The starting design was an 83-residue minibinder set against a peptidase C39 domain-containing protein from the DPANN group.

Target sequence: MTLAYFEQEKEHTCGPASGRMILASFGVHRREHDIAKVLRTKKSGTNDDSFIKLAEKYQLQYLFMRNADLKKLKGLQKSGYKIIVSYWYTPDKTGHYAVLHKVGSKYVHLLDPWVGPNHKYSISYFRKLWDWSVCEKPDTNRRWFFAVKEA

Starting design: MKVRKLTPEDAARVGISPEEYEANPDAYVFGGDASVESVALVERLAREGASPEEIEEALARAGSEDLNFVLDENGNVIFFSPQ

The predicted pose of the binder on its target:
């Protein structure tokens, strides 16, 4: 299934928009608002662990961890997983969700619900953003992803 | 809480290589529905160097919160859905 792109409808809805893209890739079509309810998204954003409830609701297989590396992401995509990453979006100084399109030889390519469907970062820069190493806060979301596929 | 041995199918599903699996064929899966509180507990205990058995005991003391997870060869916790 080809990944569909959906722009986030509100400044705090990158999680629901990323979830929407993932569900659409499995033929599940829902509005962002309905997905935000499942994720319990607030004005402050979406919690990482809320994606468990999304996967459970739609009976998807899921896998998540921290301290991952890009090799893990590539391997999981080859196994049929669709992947959400959390990275530090420096312009707005906030945690941000996007859908992984692919890990190329020079770039990580994202379907980013805020920036656009063809957003990319160099691999070295993405590692910093994904590690949240440029974030001021000591409590960071280090190299986290949430991966789902059909059962 | 249900504990079972990691199968080759589980290992493939969570991205554990055949080489890593062969090196630790007795790895365990801790099973149940994931919860936010249980995820945080498991990650903290794993970071502190707790064994799978110690994590299982702590989850049991915390109530009915169970998780499917495995520790990879670097000590990172991989959480995953039941089959």
């Amino acid at each position: 299934m080809t990944l569909a792109y959906f722009e986030q409808e509100k400044e705090h809805t990158c999680g629901p928009a990323s979830g929407r893209m993932i569900l659409a890739s499995f033929g599940v079509h829902r509005r962002e608002h309905d997905i935000a309810k499942v994720l319990r998204t607030k004005k402050s954003g979406t919690n990482d662990d809320s994606f468990i409830k999304l996967a459970e609701k739609y009976q998807l297989q899921y896998l998540f961890m921290r301290n991952a590396d890009l090799k893990k992401l590539k391997g999981l995509q080859k196994s049929g997983y669709k992947i959400i990453v959390s990275y530090w979006y420096t312009p707005d100084k906030t945690g941000h969700y996007a859908v992984l399109h692919k890990v190329g030889s020079k770039y990580v390519h994202l379907l980013d619900p805020w920036v656009g469907p063809n957003h990319k970062y160099s691999i070295s820069y993405f590692r910093k953003l994904w590690d949240w190493s440029v974030c001021e806060k000591p409590d960071t979301n280090r190299r986290w992803f949430f991966a789902v596929k059909e059962a | 809480m249900k504990v079972r041995k990691l199968t080759p199918e589980d290992a493939a599903r969570v991205g554990i290589s055949p080489e890593e699996y062969e090196a630790n064929p007795d790895a365990y899966v801790f099973g149940g529905d994931a919860s936010v509180e249980s995820v945080a507990l498991v990650e903290r205990l794993a970071r502190e160097g707790a064994s799978p058995e110690e994590i299982e005991e702590a989850l049991a003391r915390a109530g009915s919160e169970d998780l499917n997870f495995v520790l990879d060869e670097n000590g990172n916790v991989i959480f995953f859905s039941p089959q």

The binder's fourth strand lay along the target strand running from Q61 to M65. Binder F79 and S81 made backbone hydrogen bonds with target F64 and Y62, while N76, I78 and F80 covered target L63 and M65. From the binder's third helix, V39 rested on target F64 and E43 formed a salt bridge with R66. Binder residues 13 to 15 reached target L63, K72 and Y81, and loop residues A34 and V36 touched target I52 and D49.

All structures and binding effects here came from computed models of the complex, not from measurements.

## Mutant 1: positions 13 and 81

Replacing R with S at position 13 and S with I at position 81 decreased predicted affinity. Binder R13 had hydrogen-bonded to the target's Y81 through a backbone contact, and binder S81 had paired with target Y62. The mutant had no reliable pose. Isoleucine lacks serine's hydroxyl, a possible cost, but the two effects could not be separated.

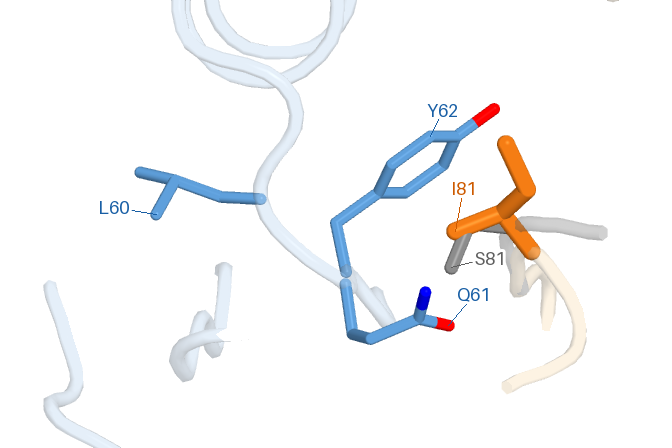
S to I at position 81 near target L60, Q61 and Y62, with the old side chain gray, the new one orange and target residues blue. Only one of the repeated predictions is pictured each time, with dashes for its possible hydrogen bonds; the text counts only contacts that most of the models share.

## Mutant 2: positions 47 and 79

With R to Y at position 47 and F to L at position 79, predicted affinity fell. R47, in the third helix, had no lasting target contact, whereas F79 had lain against target F64. Leucine may be a poor substitute for that aromatic ring, though the mutant's placement was too uncertain to tell.

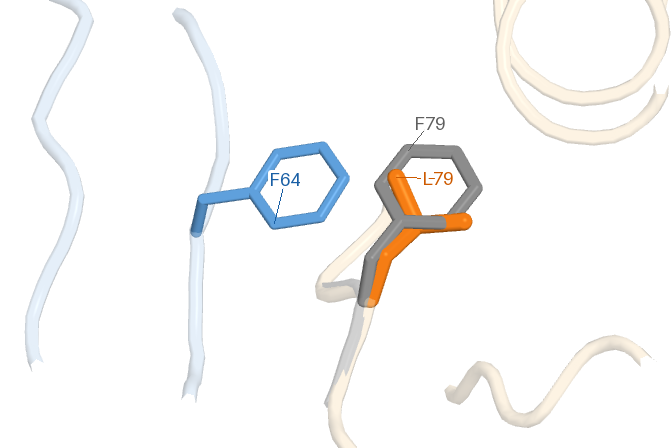
F to L at position 79 beside target F64.

## Mutant 3: positions 78 and 80

I to L at position 78 and F to Q at position 80 together lowered predicted affinity. Both original side chains had touched target L63, and I78 also reached M65. No dependable pose emerged. Glutamine brought a polar amide to a greasy surface, plausibly a bigger disturbance than leucine's change of shape.

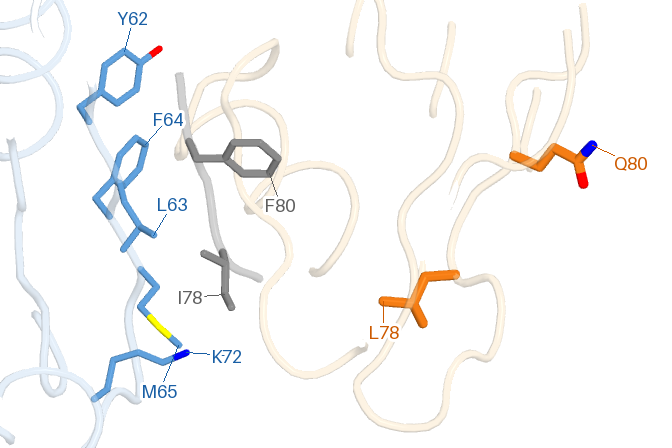
I to L at position 78 and F to Q at position 80, laid onto the earlier pose, near target Y62, L63 and M65.

## Mutant 4: positions 16 and 78

Predicted affinity decreased with I to F at position 16 and I to E at position 78. Loop residue I16 had only grazed target K72. The new contacts were unresolved, but burying a charge against target L63 and M65, where I78 had been, would be expected to cost energy.

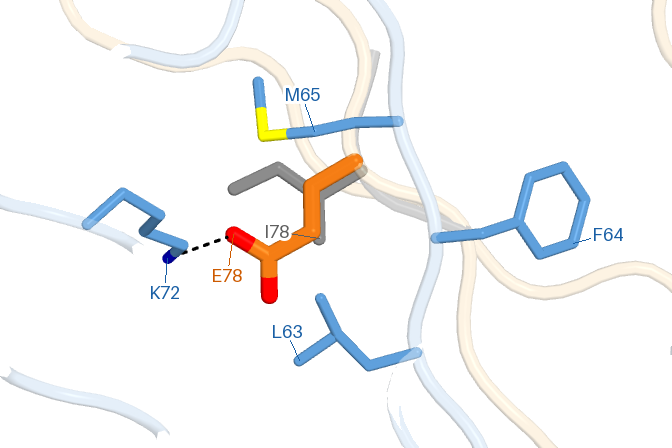
I to E at position 78 near target L63, F64, M65 and K72.

## Mutant 5: positions 13 and 79

Pairing R to T at position 13 with F to R at position 79 reduced predicted affinity. R13's bond to target Y81 and F79's contact with target F64 could not be confirmed for their replacements. A flexible, charged arginine may suit F64 less well than a ring does, although position 13 could also have contributed.

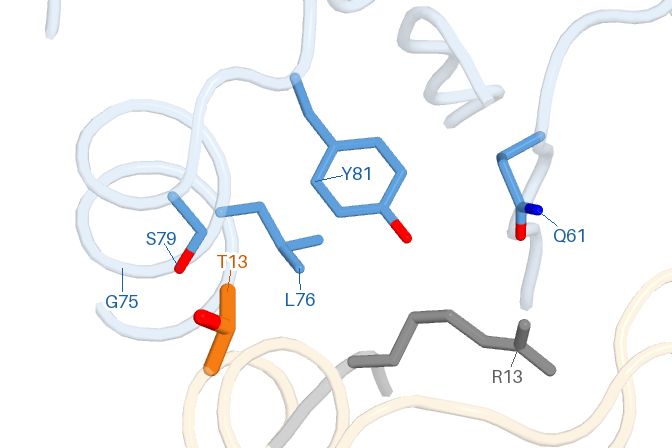
R to T at position 13, laid onto the earlier pose, near target L76, S79 and Y81.

## Mutant 6: positions 79 and 81

F to A at position 79, combined with S to T at position 81, brought a decrease in predicted affinity. These positions had supplied the backbone pairing with target F64 and Y62, and the mutant could not be placed with confidence. Threonine keeps a hydroxyl while alanine removes the entire ring, making position 79 the likelier cause.

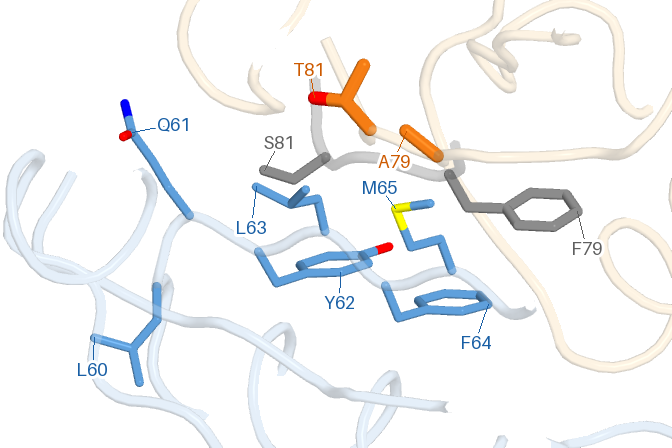
F to A at position 79 and S to T at position 81 along target Q61 to M65.

## Mutant 7: positions 29 and 83

Predicted affinity dropped after V to L at position 29 and Q to R at position 83. Neither V29, in the second strand, nor the terminal Q83 had touched the target consistently. The pose nevertheless became uncertain, which the contacts did not explain.

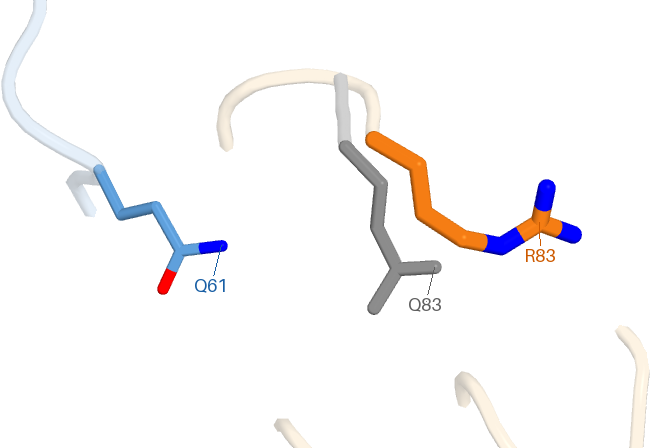
Q to R at position 83 near target Q61.

## Mutant 8: position 72

Replacing D with Y at position 72 increased predicted affinity. Binder D72, in the third strand, had brushed target M65, yet the tyrosine made no persistent contact. Elsewhere, binder E20 gained a salt bridge with target K72, while G15 lost its hydrogen bond to that lysine and V14 and F80 eased away from target L63. The benefit therefore seemed indirect, perhaps a shift in how the binder sat. This became the best design so far.

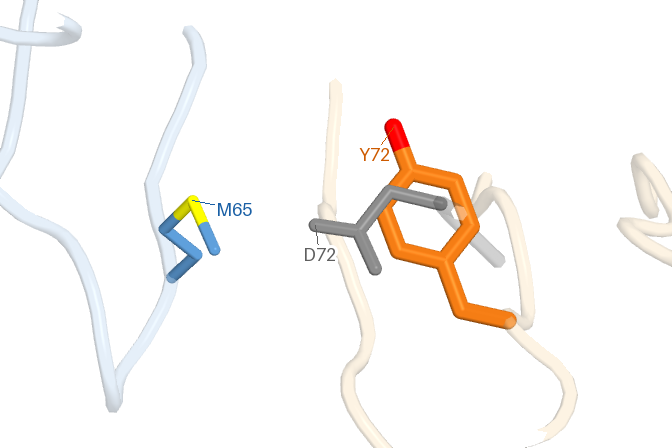
D to Y at position 72 near target M65.

## Mutant 9: positions 20 and 81

E to Q at position 20 and S to L at position 81 sharply decreased predicted affinity, and left no trustworthy pose. Glutamine lacks the charge that E20, in the second helix, had offered target K72. Leucine added bulk and removed a hydroxyl beside target Y62. Either could have mattered.

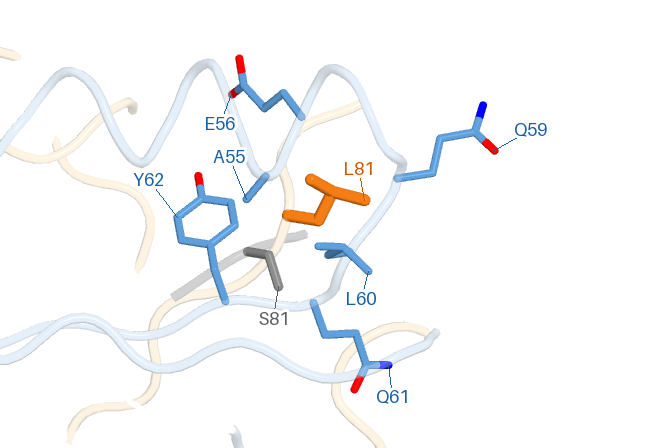
S to L at position 81 near target L60, Q61 and Y62.

## Mutant 10: positions 20 and 43

With E to P at position 20 and E to K at position 43, predicted affinity went down. The two glutamates had paired with target K72 and R66. Proline can disrupt a helix, and lysine would put positive charge near an arginine, but without a settled pose both explanations remained inferences.

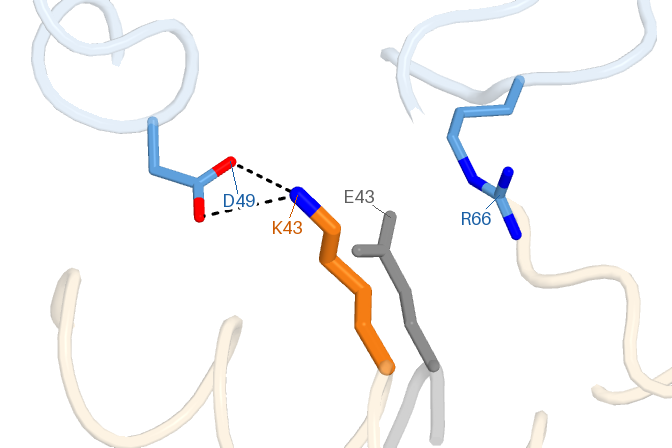
E to K at position 43 near target D49 and R66.

## Mutant 11: positions 14 and 43

A large decrease in predicted affinity followed V to I at position 14 and E to A at position 43. V14, in the first helix, had only skimmed target L63 and Y81, while E43 had lain against target R66 in a salt bridge. The mutant's contacts were uncertain. Losing the charge pair seemed the likelier cause, though it was not isolated.

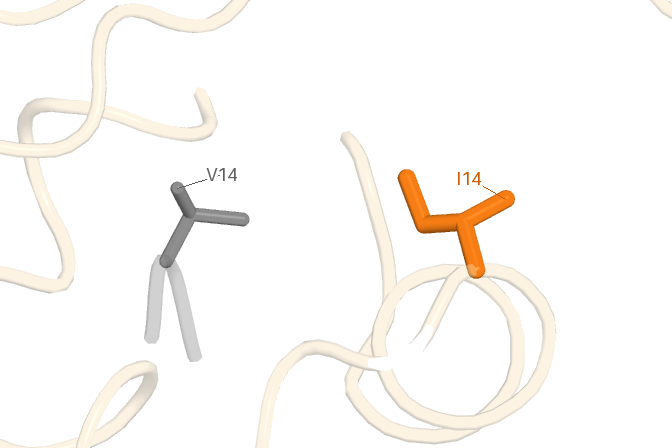
V to I at position 14, laid onto the earlier pose, with no target residue close enough to draw.

## Mutant 12: positions 79 and 80

F to H at position 79 and F to W at position 80 cut predicted affinity steeply. F79 had rested on target F64, and F80 had lightly touched Y62 and L63. No convincing pose remained. Histidine is more polar than phenylalanine and tryptophan is larger, so keeping rings at both positions was apparently not enough.

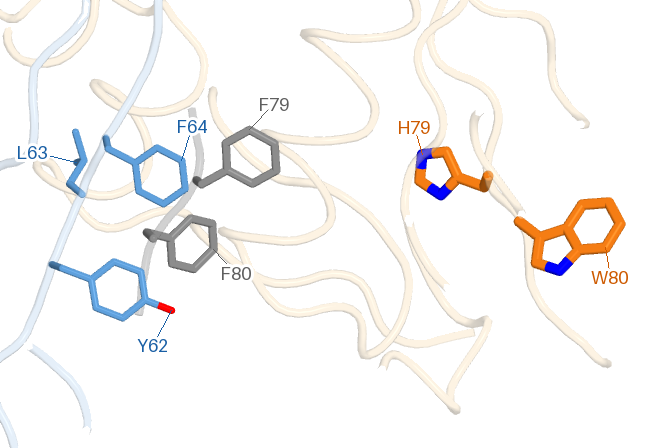
F to H at position 79 and F to W at position 80, laid onto the earlier pose, beside target Y62, L63 and F64.

## Mutant 13: position 78

On its own, I to L at position 78 left predicted affinity essentially unchanged. Leucine covered target L63 and M65 just as isoleucine had, suggesting that this patch accepts either hydrophobic shape. That cast further suspicion on the glutamine in mutant 3. The replacement was not kept.

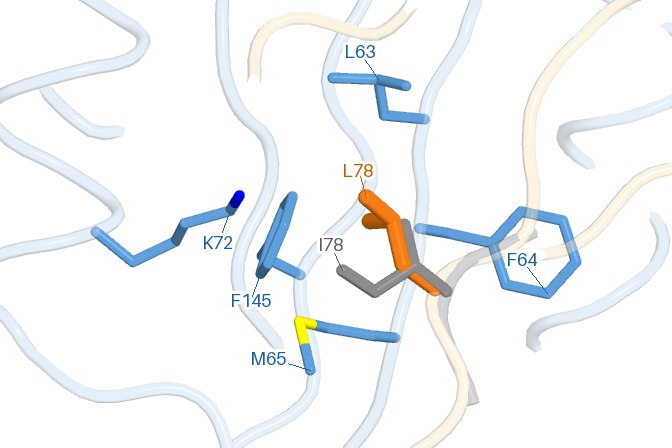
I to L at position 78 near target L63, M65 and F145.

## Mutant 14: positions 78 and 81

Combining I to L at position 78 with S to Q at position 81 decreased predicted affinity, and the pose became unreliable. Since the leucine alone had been neutral, glutamine was the probable cause. It is polar like serine, but may be too long for the spot against target Q61 and Y62.

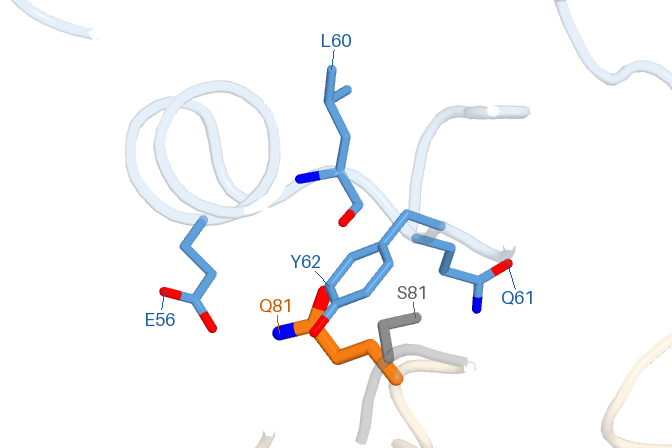
S to Q at position 81 near target E56, Q61 and Y62.

## Mutant 15: positions 31 and 67

Predicted affinity rose with G to T at position 31 and L to F at position 67. Neither the second-strand position 31 nor the loop position 67 held a target contact before or after, so the contacts offered no explanation. The binder's own fold may have been steadied. Both replacements joined Y72 in the best design so far.

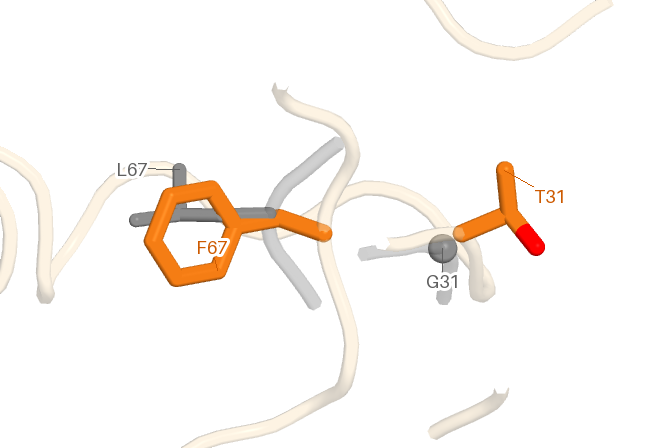
G to T at position 31 and L to F at position 67, with no target residue close enough to draw.

## Mutant 16: positions 20 and 43

E to K at position 20 and E to Q at position 43 caused a steep fall in predicted affinity. The salt bridges to target K72 and R66 both lost their acidic partners, one reversed in charge and the other neutralized, and the binder had no clear placement. As with mutant 10, this suggested that at least one charge pair mattered.

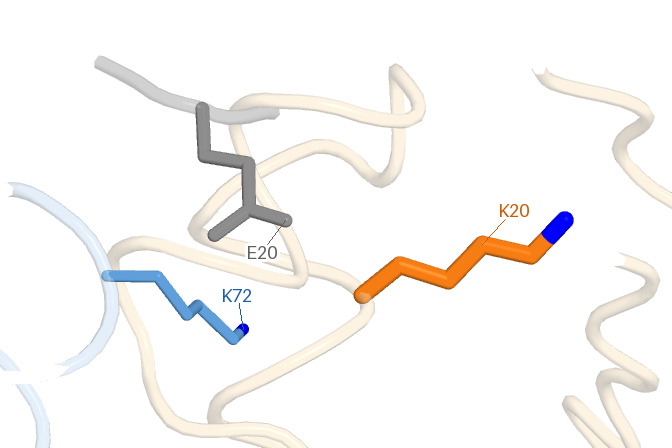
E to K at position 20, laid onto the earlier pose, near target K72.

## Mutant 17: position 81

S to T at position 81 made no appreciable difference to predicted affinity. Threonine preserved serine's contacts with target Q61 and Y62, including the hydrogen bonds to the Y62 backbone. A small hydroxyl-bearing side chain thus appeared to fit, pointing again to the alanine in mutant 6. Serine was retained.

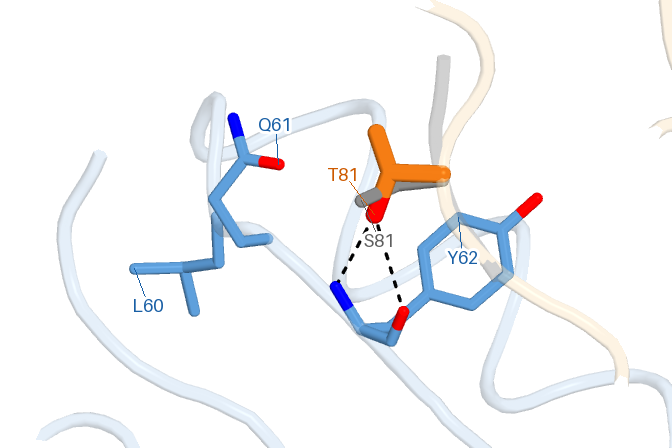
S to T at position 81 beside target L60, Q61 and Y62.

## Mutant 18: positions 39 and 78

V to I at position 39 and I to L at position 78 increased predicted affinity. I39 stayed on target F64, and L78 kept its contact with M65 but no longer packed against L63. Leucine had been neutral in an earlier background, so isoleucine's extra carbon against F64 may have helped, though it was never tried alone. Both replacements were kept.

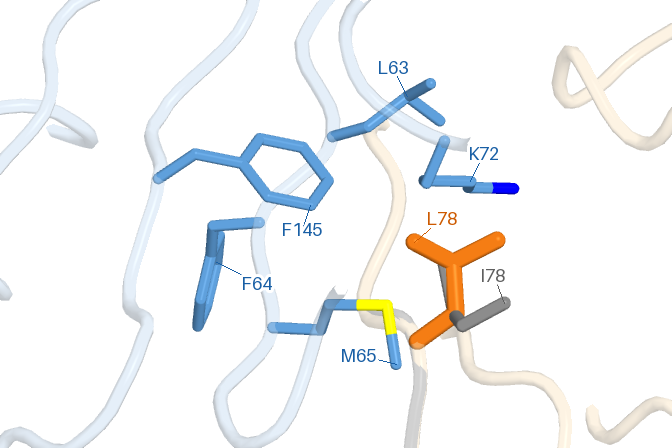
I to L at position 78 near target L63, F64, M65 and F145.

## What this target wants

Mutant 18 was the best design overall, with a confidently modelled interface and much higher predicted affinity than the start. It carried T31, I39, F67, Y72 and L78.

Final design: MKVRKLTPEDAARVGISPEEYEANPDAYVFTGDASVESIALVERLAREGASPEEIEEALARAGSEDFNFVLYENGNVLFFSPQ

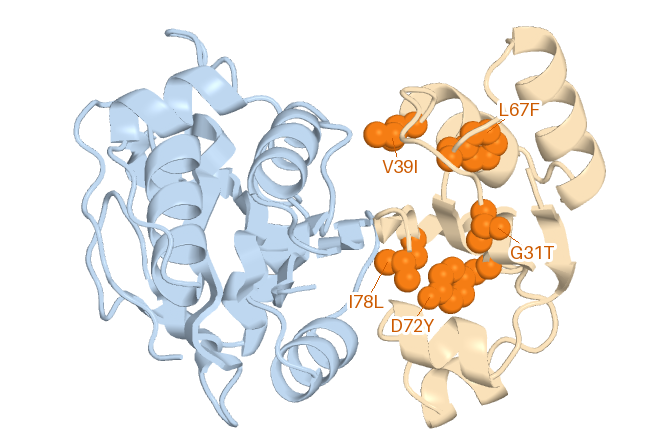
The final complex, with the target pale blue, the binder pale orange and side chains that differ from the start as orange spheres.

The predictions favored a binder strand paired with target Y62 and F64 through the backbones of positions 81 and 79. Position 81 accepted serine or threonine, while every mutant with a larger residue there fared worse. Phenylalanine at 79 and valine or isoleucine at 39 suited target F64. Isoleucine or leucine at 78 covered target M65, alongside binder N76.

Around this hydrophobic center, the models favored acidic side chains facing the target's basic ones: binder E43 with R66, E20 with K72 and, in the final design, E19 with K71. Positions 31, 67 and 72 also deserve attention, since predicted gains came with replacements there that made no direct contact.

The predictions argued against replacing F79 or F80, placing a charge at 78, or removing the negative charge at 20 or 43. Those warnings all came from double mutants, so the cost of each individual replacement remains uncertain.